# Nanobody design against a Treponema Hpt domain

The site on this Hpt domain-containing protein from Treponema sp. poses a problem of mixed chemistry. Its largely helical surface sets leucine and phenylalanine side chains beside arginines and polar amides, so a binder has to cover nonpolar surface without stranding charges or hydrogen-bonding groups. All structures and binding effects here are computed estimates, and none has been tested experimentally.

Target: MNSKNFYDSIGGSYEEVMQRLGNDSLIERFVKMFPSDESYMNLCKAMEDKNWGEVFGASHTLKGICANLSFKNLYEAASTLTEDVRNGSPSPSVEEYFNKVCAEYKIVMDALKSEGVA

Starting nanobody: EVQLVESGGGLVQAGGSLRLSCAASGFIYGITLMTWYRQAPGKEREWVAAIFSNYMAAYADSVKGRFTISRDNSKNTVYLQMNSLKPEDTAVYYCNVRILREPYGSEEYWGQGTQVTVSS

Folding the sequences together gives this model.
Amino acid sequence: MNSKNFYDSIGGSYEEVMQRLGNDSLIERFVKMFPSDESYMNLCKAMEDKNWGEVFGASHTLKGICANLSFKNLYEAASTLTEDVRNGSPSPSVEEYFNKVCAEYKIVMDALKSEGVA
Amino acid sequence: EVQLVESGGGLVQAGGSLRLSCAASGFIYGITLMTWYRQAPGKEREWVAAIFSNYMAAYADSVKGRFTISRDNSKNTVYLQMNSLKPEDTAVYYCNVRILREPYGSEEYWGQGTQVTVSS
């Protein structure tokens, strides 16, 4: 896997994640774990059910993972959704925020697929 | 300044277990990642397991399923539970911490190492 190309393709910062993890092998291992994380699937299910508590939990978990891995665009999308549902009373824009999460998630997954991971 | 103190190494028979610990002290604000490395005689130093402050953890293939990394954020301490030890696990084990200094730079600190010897 070419981690620098991966980060460039998702609009992230390879330098930032390298400072955080210190080792390209570690970066690659954690990035390869991302498709196995269940928070995105849990988020989609919770959105179907309009279970805002579960939407908060799943989006908050996804946000934390993205922060650790410097997935900047997905992090920002997840953060916006997390704040919209924090109090159980989402705004009229909640579907728009969720769609942005889905779009940024797809960008990450497509980049992993092109690197032979997913 | 961060100081790392490893402990828990020793001599053990194949199939045995050891638990390593590494306590970080000093200016410990901003520790994001704690990692165990090891270096066997005549080999390059290699990472073994790493854990984020939110407890997301990764393992090298050679130890997956046998070793478990954990951390206590209130004590800034990382642990490595090593089960089903094999002679090839014989190495000096080093604790490593990384501190992110946003927006500029990062700092890396190493412990002195603790010897693990697995006899057949």

Numbering runs sequentially along each chain and follows no antibody scheme. Every mutation is in the binder, and each candidate is built on and compared with the current lead, initially the starting nanobody.

## Tyr104→Trp

The predicted change in binding for Tyr104→Trp is essentially nil. Neither ring makes steady contact with the target from this CDR3 position, so the larger aromatic surface goes unused. The lead keeps tyrosine.

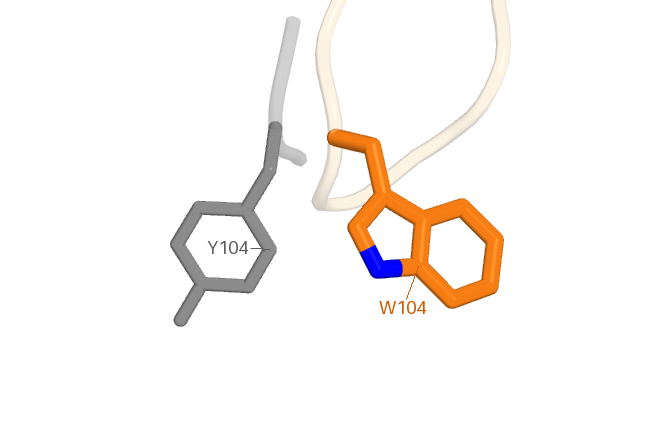
Tyr104→Trp, with no target residue near enough to draw; close-ups show the old side chain in gray, the new in orange and target residues in blue. Each close-up shows one of several predicted models, with close polar atoms joined by dashes; the text follows the consensus of the predictions, so the two can differ.

## Phe52→Val

For Phe52→Val, the prediction is weaker binding. In CDR2, phenylalanine spans the target's Leu21, Phe30, Asn68 and Leu69, whereas valine reaches only Phe30 and Asn68. Losing both leucines suggests that this patch needs reach as well as hydrophobicity. Phe52 stays.

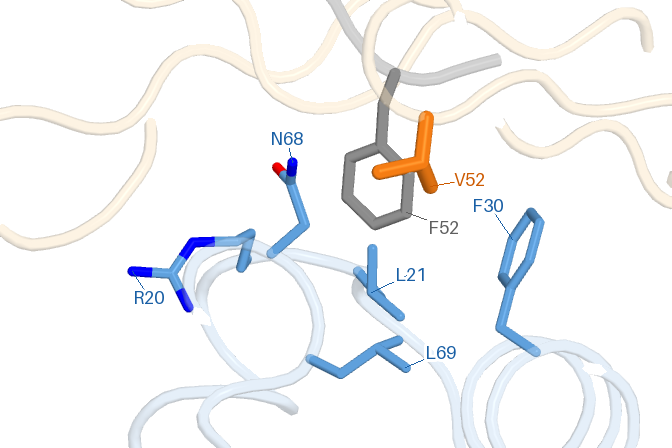
Phe52→Val beside the target's Arg20, Leu21, Phe30, Asn68 and Leu69.

## Thr32→Ile, Phe52→Trp and Arg98→Val

Together, Thr32→Ile, Phe52→Trp and Arg98→Val appear to compromise predicted binding severely, and are dropped. In the lead, CDR1's Thr32 grazes the target's Arg20, while CDR3's Arg98 hydrogen-bonds to the backbone of target Gln19 and rests against Leu21 and Gly22. Valine's side chain cannot supply that bond, and tryptophan may crowd the space Phe52 fills. With no reliable pose, both explanations are tentative.

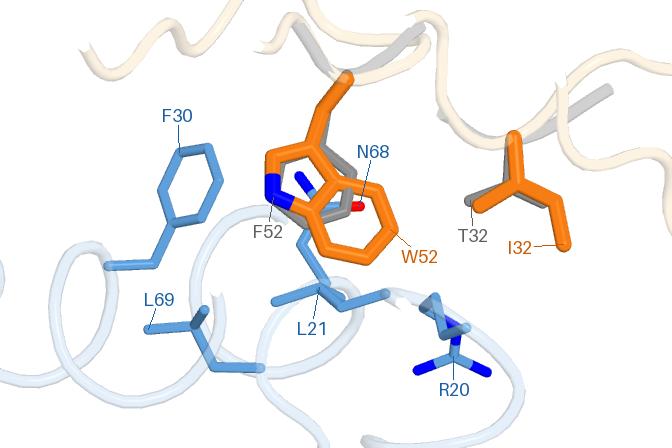
Phe52→Trp and Thr32→Ile, overlaid on the earlier pose near target Arg20, Leu21, Phe30, Asn68 and Leu69.

## Asn54→His

The Asn54→His mutant is expected to bind less avidly than the current lead. CDR2's Asn54 hydrogen-bonds to the target's Asn68, but histidine holds no steady contact, and the binder's Arg98 also loses touch with target Leu21. The ring probably cannot reproduce the amide's geometry, so asparagine remains.

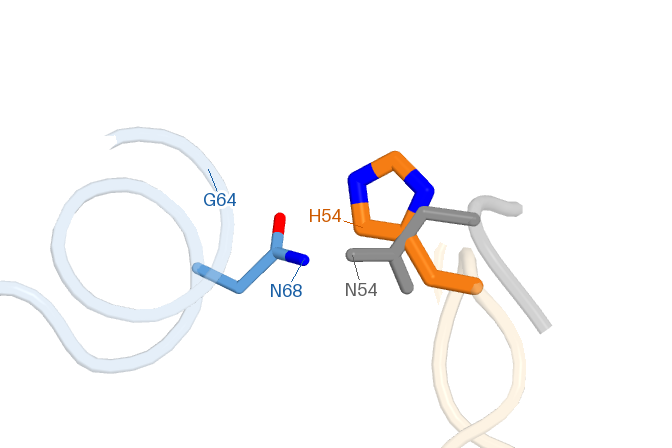
Asn54→His near the target's Gly64 and Asn68.

## Ser106→Ala

After Ser106→Ala, the binder is predicted to bind more tightly, and this candidate becomes the current lead. Both CDR3 residues only brush the target's Gln19, so the contacts do not explain the gain. Shedding a poorly paired hydroxyl is one possibility.

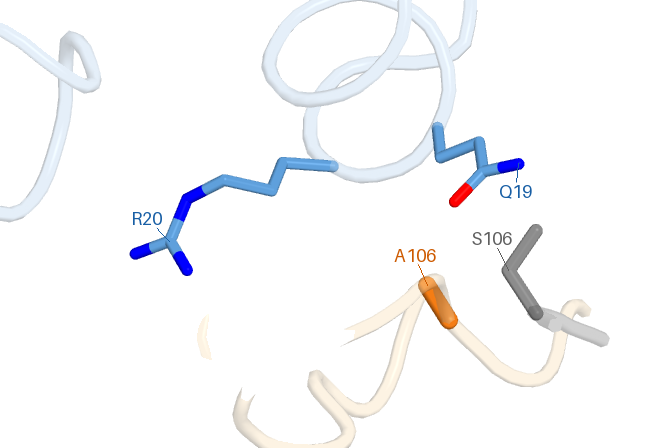
Ser106→Ala beside the target's Gln19 and Arg20.

## Ala58→Phe, Arg98→Tyr and Ala106→Arg

Against the current lead, the variant with Ala58→Phe, Arg98→Tyr and Ala106→Arg loses heavily on predicted affinity and is set aside. Its placement on the target is uncertain. CDR2's Ala58 ordinarily sits against target Phe30, where a ring may not fit. Replacing Arg98 also risks its backbone bond, and Arg106 would bring positive charge near target Arg20. None of these effects is isolated.

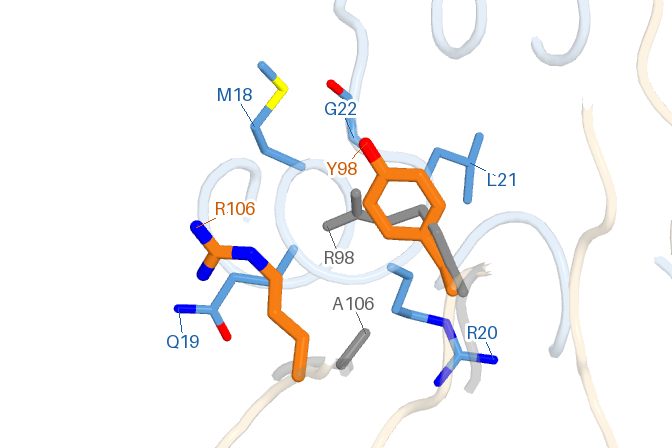
Arg98→Tyr and Ala106→Arg, overlaid on the earlier pose along target Met18 to Gly22.

## Ala58→His, Leu100→Phe and Ala106→Leu

The computed change for Ala58→His, Leu100→Phe and Ala106→Leu is a large drop in binding, so the lead stands. All three add bulk, respectively where the lead meets the target's Phe30, Arg20 and, lightly, Gln19. Crowding is plausible, but no dependable pose emerges to locate it.

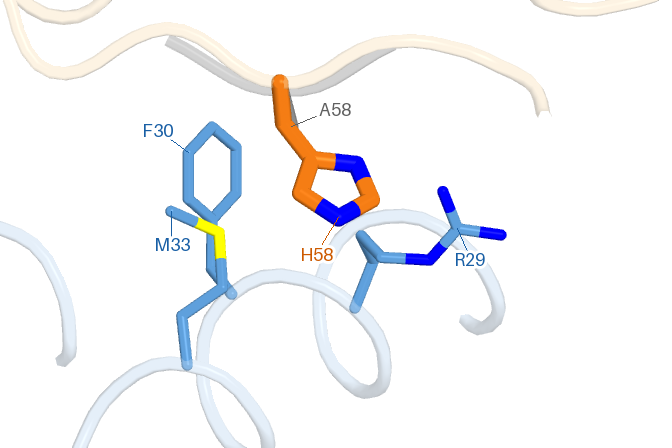
Ala58→His, overlaid on the earlier pose near target Arg29, Phe30 and Met33.

## Ala50→Trp, Tyr59→Trp and Leu100→Asp

For Ala50→Trp, Tyr59→Trp and Leu100→Asp, the predicted verdict is far worse, with no trustworthy pose, and none is kept. In the lead's CDR2, Ala50 nestles against target Leu26 and Phe30, probably leaving little room for an indole, and Tyr59 bonds through its backbone to target Arg29. Aspartate at 100 could in principle pair with target Arg20, but gives up leucine's nonpolar contact. The individual effects remain unresolved.

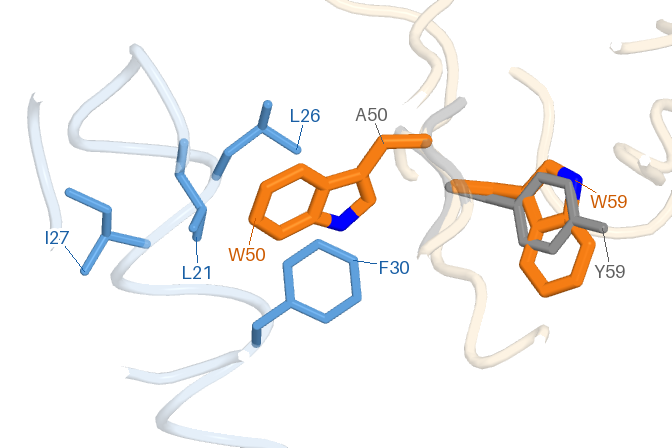
Ala50→Trp and Tyr59→Trp, overlaid on the earlier pose near target Leu21, Leu26, Ile27 and Phe30.

## Arg98→His, Leu100→Gly and Ala106→Gly

In the model, Arg98→His, Leu100→Gly and Ala106→Gly appear to weaken binding, leaving the lead unchanged. Histidine hydrogen-bonds to the target backbone at both Gln19 and Arg20 and lies against Arg20 and Leu21, though no longer Gly22. Neither glycine holds a steady contact. Lost packing and a floppier CDR3 may outweigh histidine's bonds, but histidine is not tested alone.

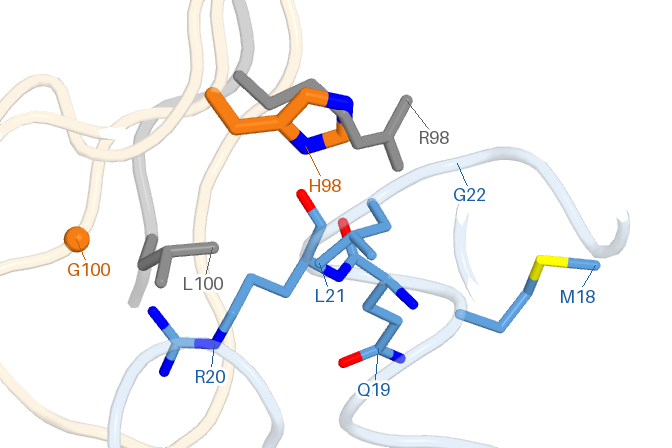
Arg98→His and Leu100→Gly along the target's Met18 to Gly22.

## Met56→Phe, Arg98→Ala and Leu100→Arg

The mutant with Met56→Phe, Arg98→Ala and Leu100→Arg is expected to bind far less avidly and is discarded. CDR2's flexible Met56 fits against target Phe30, Ile65 and Leu69, which a rigid ring may not manage. Alanine removes Arg98's hydrogen-bonding group, and Arg100 could repel target Arg20. These are inferences from the lead, since the mutant's own pose is unreliable.

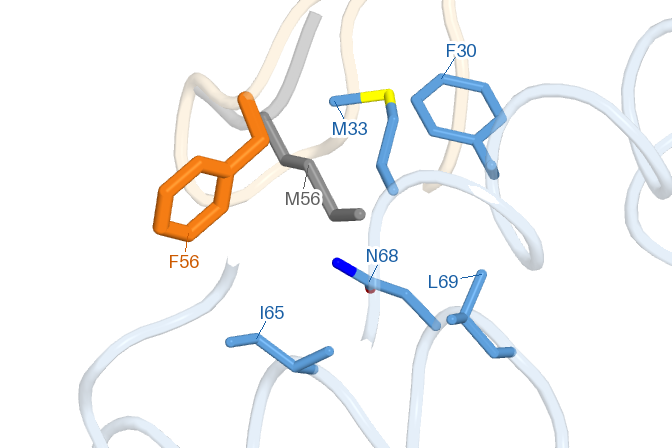
Met56→Phe, overlaid on the earlier pose near target Phe30, Met33, Ile65, Asn68 and Leu69.

## Ile31→Pro

After Ile31→Pro, the modelled binder likely binds more tightly, and it takes over as the current lead. Neither residue steadily touches the target from CDR1, but contacts shift elsewhere. The binder's Leu33 gains target Phe30, Phe52 gains Leu69, and Arg101 forms a backbone hydrogen bond with Arg20, while Arg98 leaves Gly22. Proline restricts the backbone and may help seat the neighboring loops.

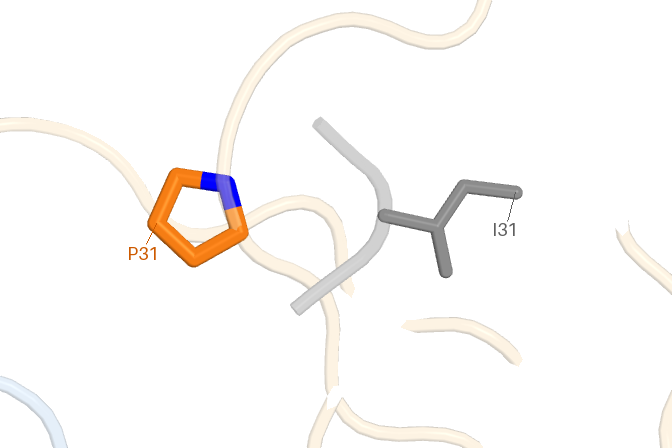
Ile31→Pro, with the old binder overlaid on the new pose and no target residue near enough to draw.

## Tyr104→Trp with Pro31 present

Against the current lead, Tyr104→Trp roughly ties on predicted affinity and is not adopted. Tyrosine now touches the target's Glu16, and tryptophan extends that footprint to Arg20, Ala67, Ser70, Lys72 and Tyr75. The binder's Ala58 also picks up target Arg29. The contacts leave the tie unexplained, and a wider footprint evidently need not improve the prediction.

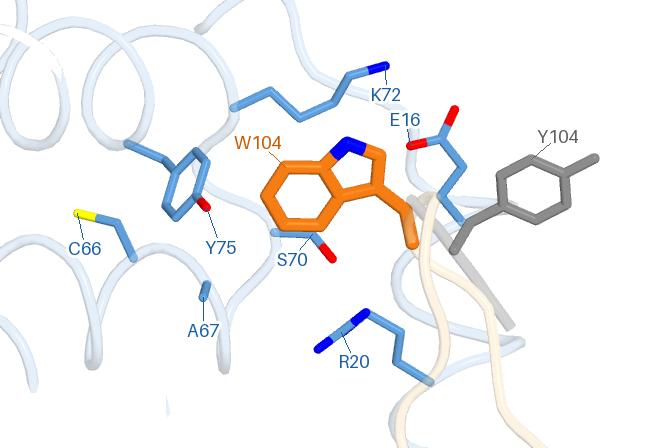
Tyr104→Trp among the target's Glu16, Arg20, Ala67, Ser70, Lys72 and Tyr75.

## Asn54→Ser, Ala57→Thr and Tyr104→Trp

The predicted change for Asn54→Ser, Ala57→Thr and Tyr104→Trp is a steep fall in binding, so none carries forward. Serine loses the bond to target Asn68, CDR2's Thr57 skims target Phe30 and Met33 as alanine does, and Trp104 reaches only Glu16 and Lys72. The binder's Phe52 and Met56 both lose target Leu69.

New contacts from binder Tyr55 to target Asp37, Ala58 to Arg29 and Leu100 to Asn68 do not compensate. Since tryptophan alone is neutral, the CDR2 mutations are the likelier cause, consistent with the cost of replacing Asn54 with histidine.

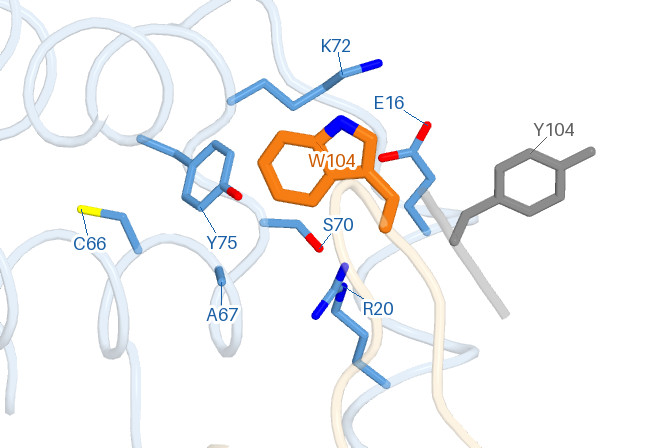
Tyr104→Trp in this combination, near target Glu16, Arg20, Lys72 and Tyr75.

## Pro103→Gly, Tyr104→Trp and Glu108→Ala

For Pro103→Gly, Tyr104→Trp and Glu108→Ala, the prediction is stronger binding, and all three CDR3 mutations enter the current lead. Trp104 covers target Glu16, Arg20, Ala67, Ser70, Lys72 and Tyr75, and adds a backbone hydrogen bond with Arg20. The binder's Arg98 now leans on Arg20 too, while Arg101 loses its bond there.

Position 103 only grazes target Arg20 before and after, and position 108 has no steady contact either way. Glycine may let the loop settle around the tryptophan, but the gain belongs to the combination.

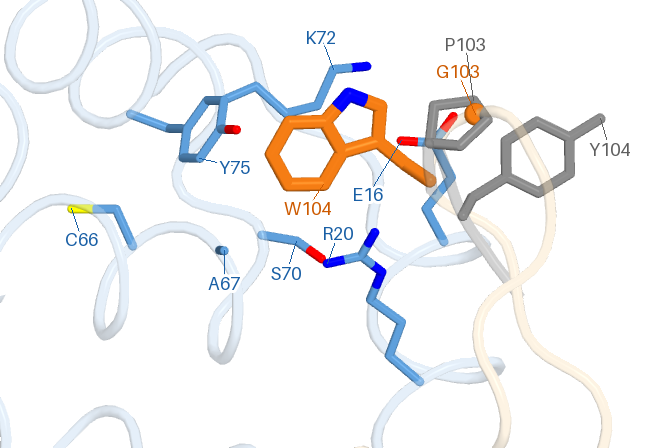
Tyr104→Trp and Pro103→Gly near target Glu16, Arg20, Ala67, Ser70, Lys72 and Tyr75.

## Gly103→Asp

In the model, Gly103→Asp appears neutral for binding, and glycine stays. Aspartate makes no steady target contact. Backbone bonds to target Arg20 shift from the binder's Trp104 to Arg101 and Gly105, and Arg98 loses its packing there. These exchanges may cancel, and the tie suggests that glycine is not essential.

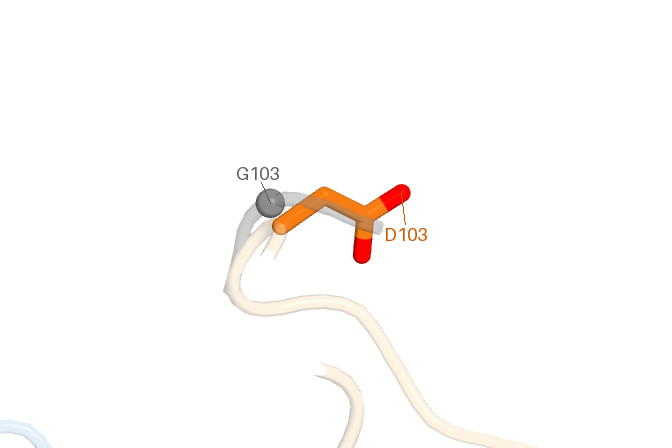
Gly103→Asp, with no target residue near enough to draw.

## Tyr59→Arg

The Tyr59→Arg mutant is expected to bind far less avidly than the current lead, which keeps tyrosine. The backbone hydrogen bond to target Arg29 survives, so the contacts do not account for the loss. Repulsion between the arginines, or lost aromatic support for CDR2, could be responsible.

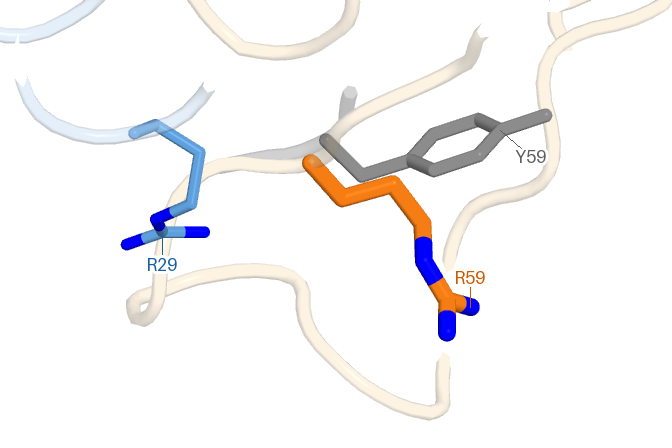
Tyr59→Arg beside the target's Arg29.

## The resulting design

The best design carries Ile31→Pro, Pro103→Gly, Tyr104→Trp, Ser106→Ala and Glu108→Ala. It is predicted to bind far better than the starting nanobody, with a confidently modelled interface.

Final sequence: EVQLVESGGGLVQAGGSLRLSCAASGFIYGPTLMTWYRQAPGKEREWVAAIFSNYMAAYADSVKGRFTISRDNSKNTVYLQMNSLKPEDTAVYYCNVRILREGWGAEAYWGQGTQVTVSS

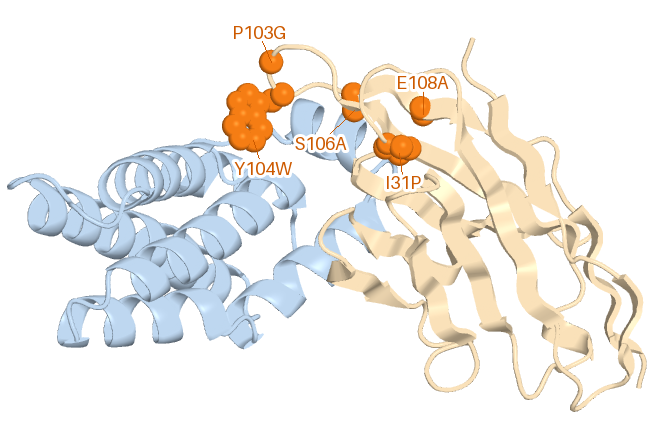
The final complex, with the target in pale blue, the binder in pale orange and side chains that differ from the start as orange spheres.

## What this target wants

The predictions favor a closely fitted nonpolar core over the target's Leu21, Leu26, Phe30, Ile65 and Leu69. The binder supplies it with aromatic Phe52, aliphatic Leu33, flexible Met56 and small alanines at 50 and 58. Around it, binder Asn54 offers an amide to target Asn68, framework Trp47 covers Leu26 and bonds to Ser25, and framework Asp61 forms a salt bridge with Arg29. The framework residues are never varied, so their importance is inferred from contacts.

In CDR3, the favored arrangement gathers Arg98, Leu100, Trp104 and Ala106 around target Arg20, with Arg98 and Ala106 also bonding to Gln19 through backbone groups. Trp104 features in a gain only alongside Gly103 and Ala108, and proline at 31 seems to help indirectly.

The predictions argue against shrinking Phe52, replacing Asn54's amide or putting arginine at 59. Bulk at 50 or 58 and replacement of Arg98 or Leu100 also warrant caution, although that evidence comes entirely from combined mutations.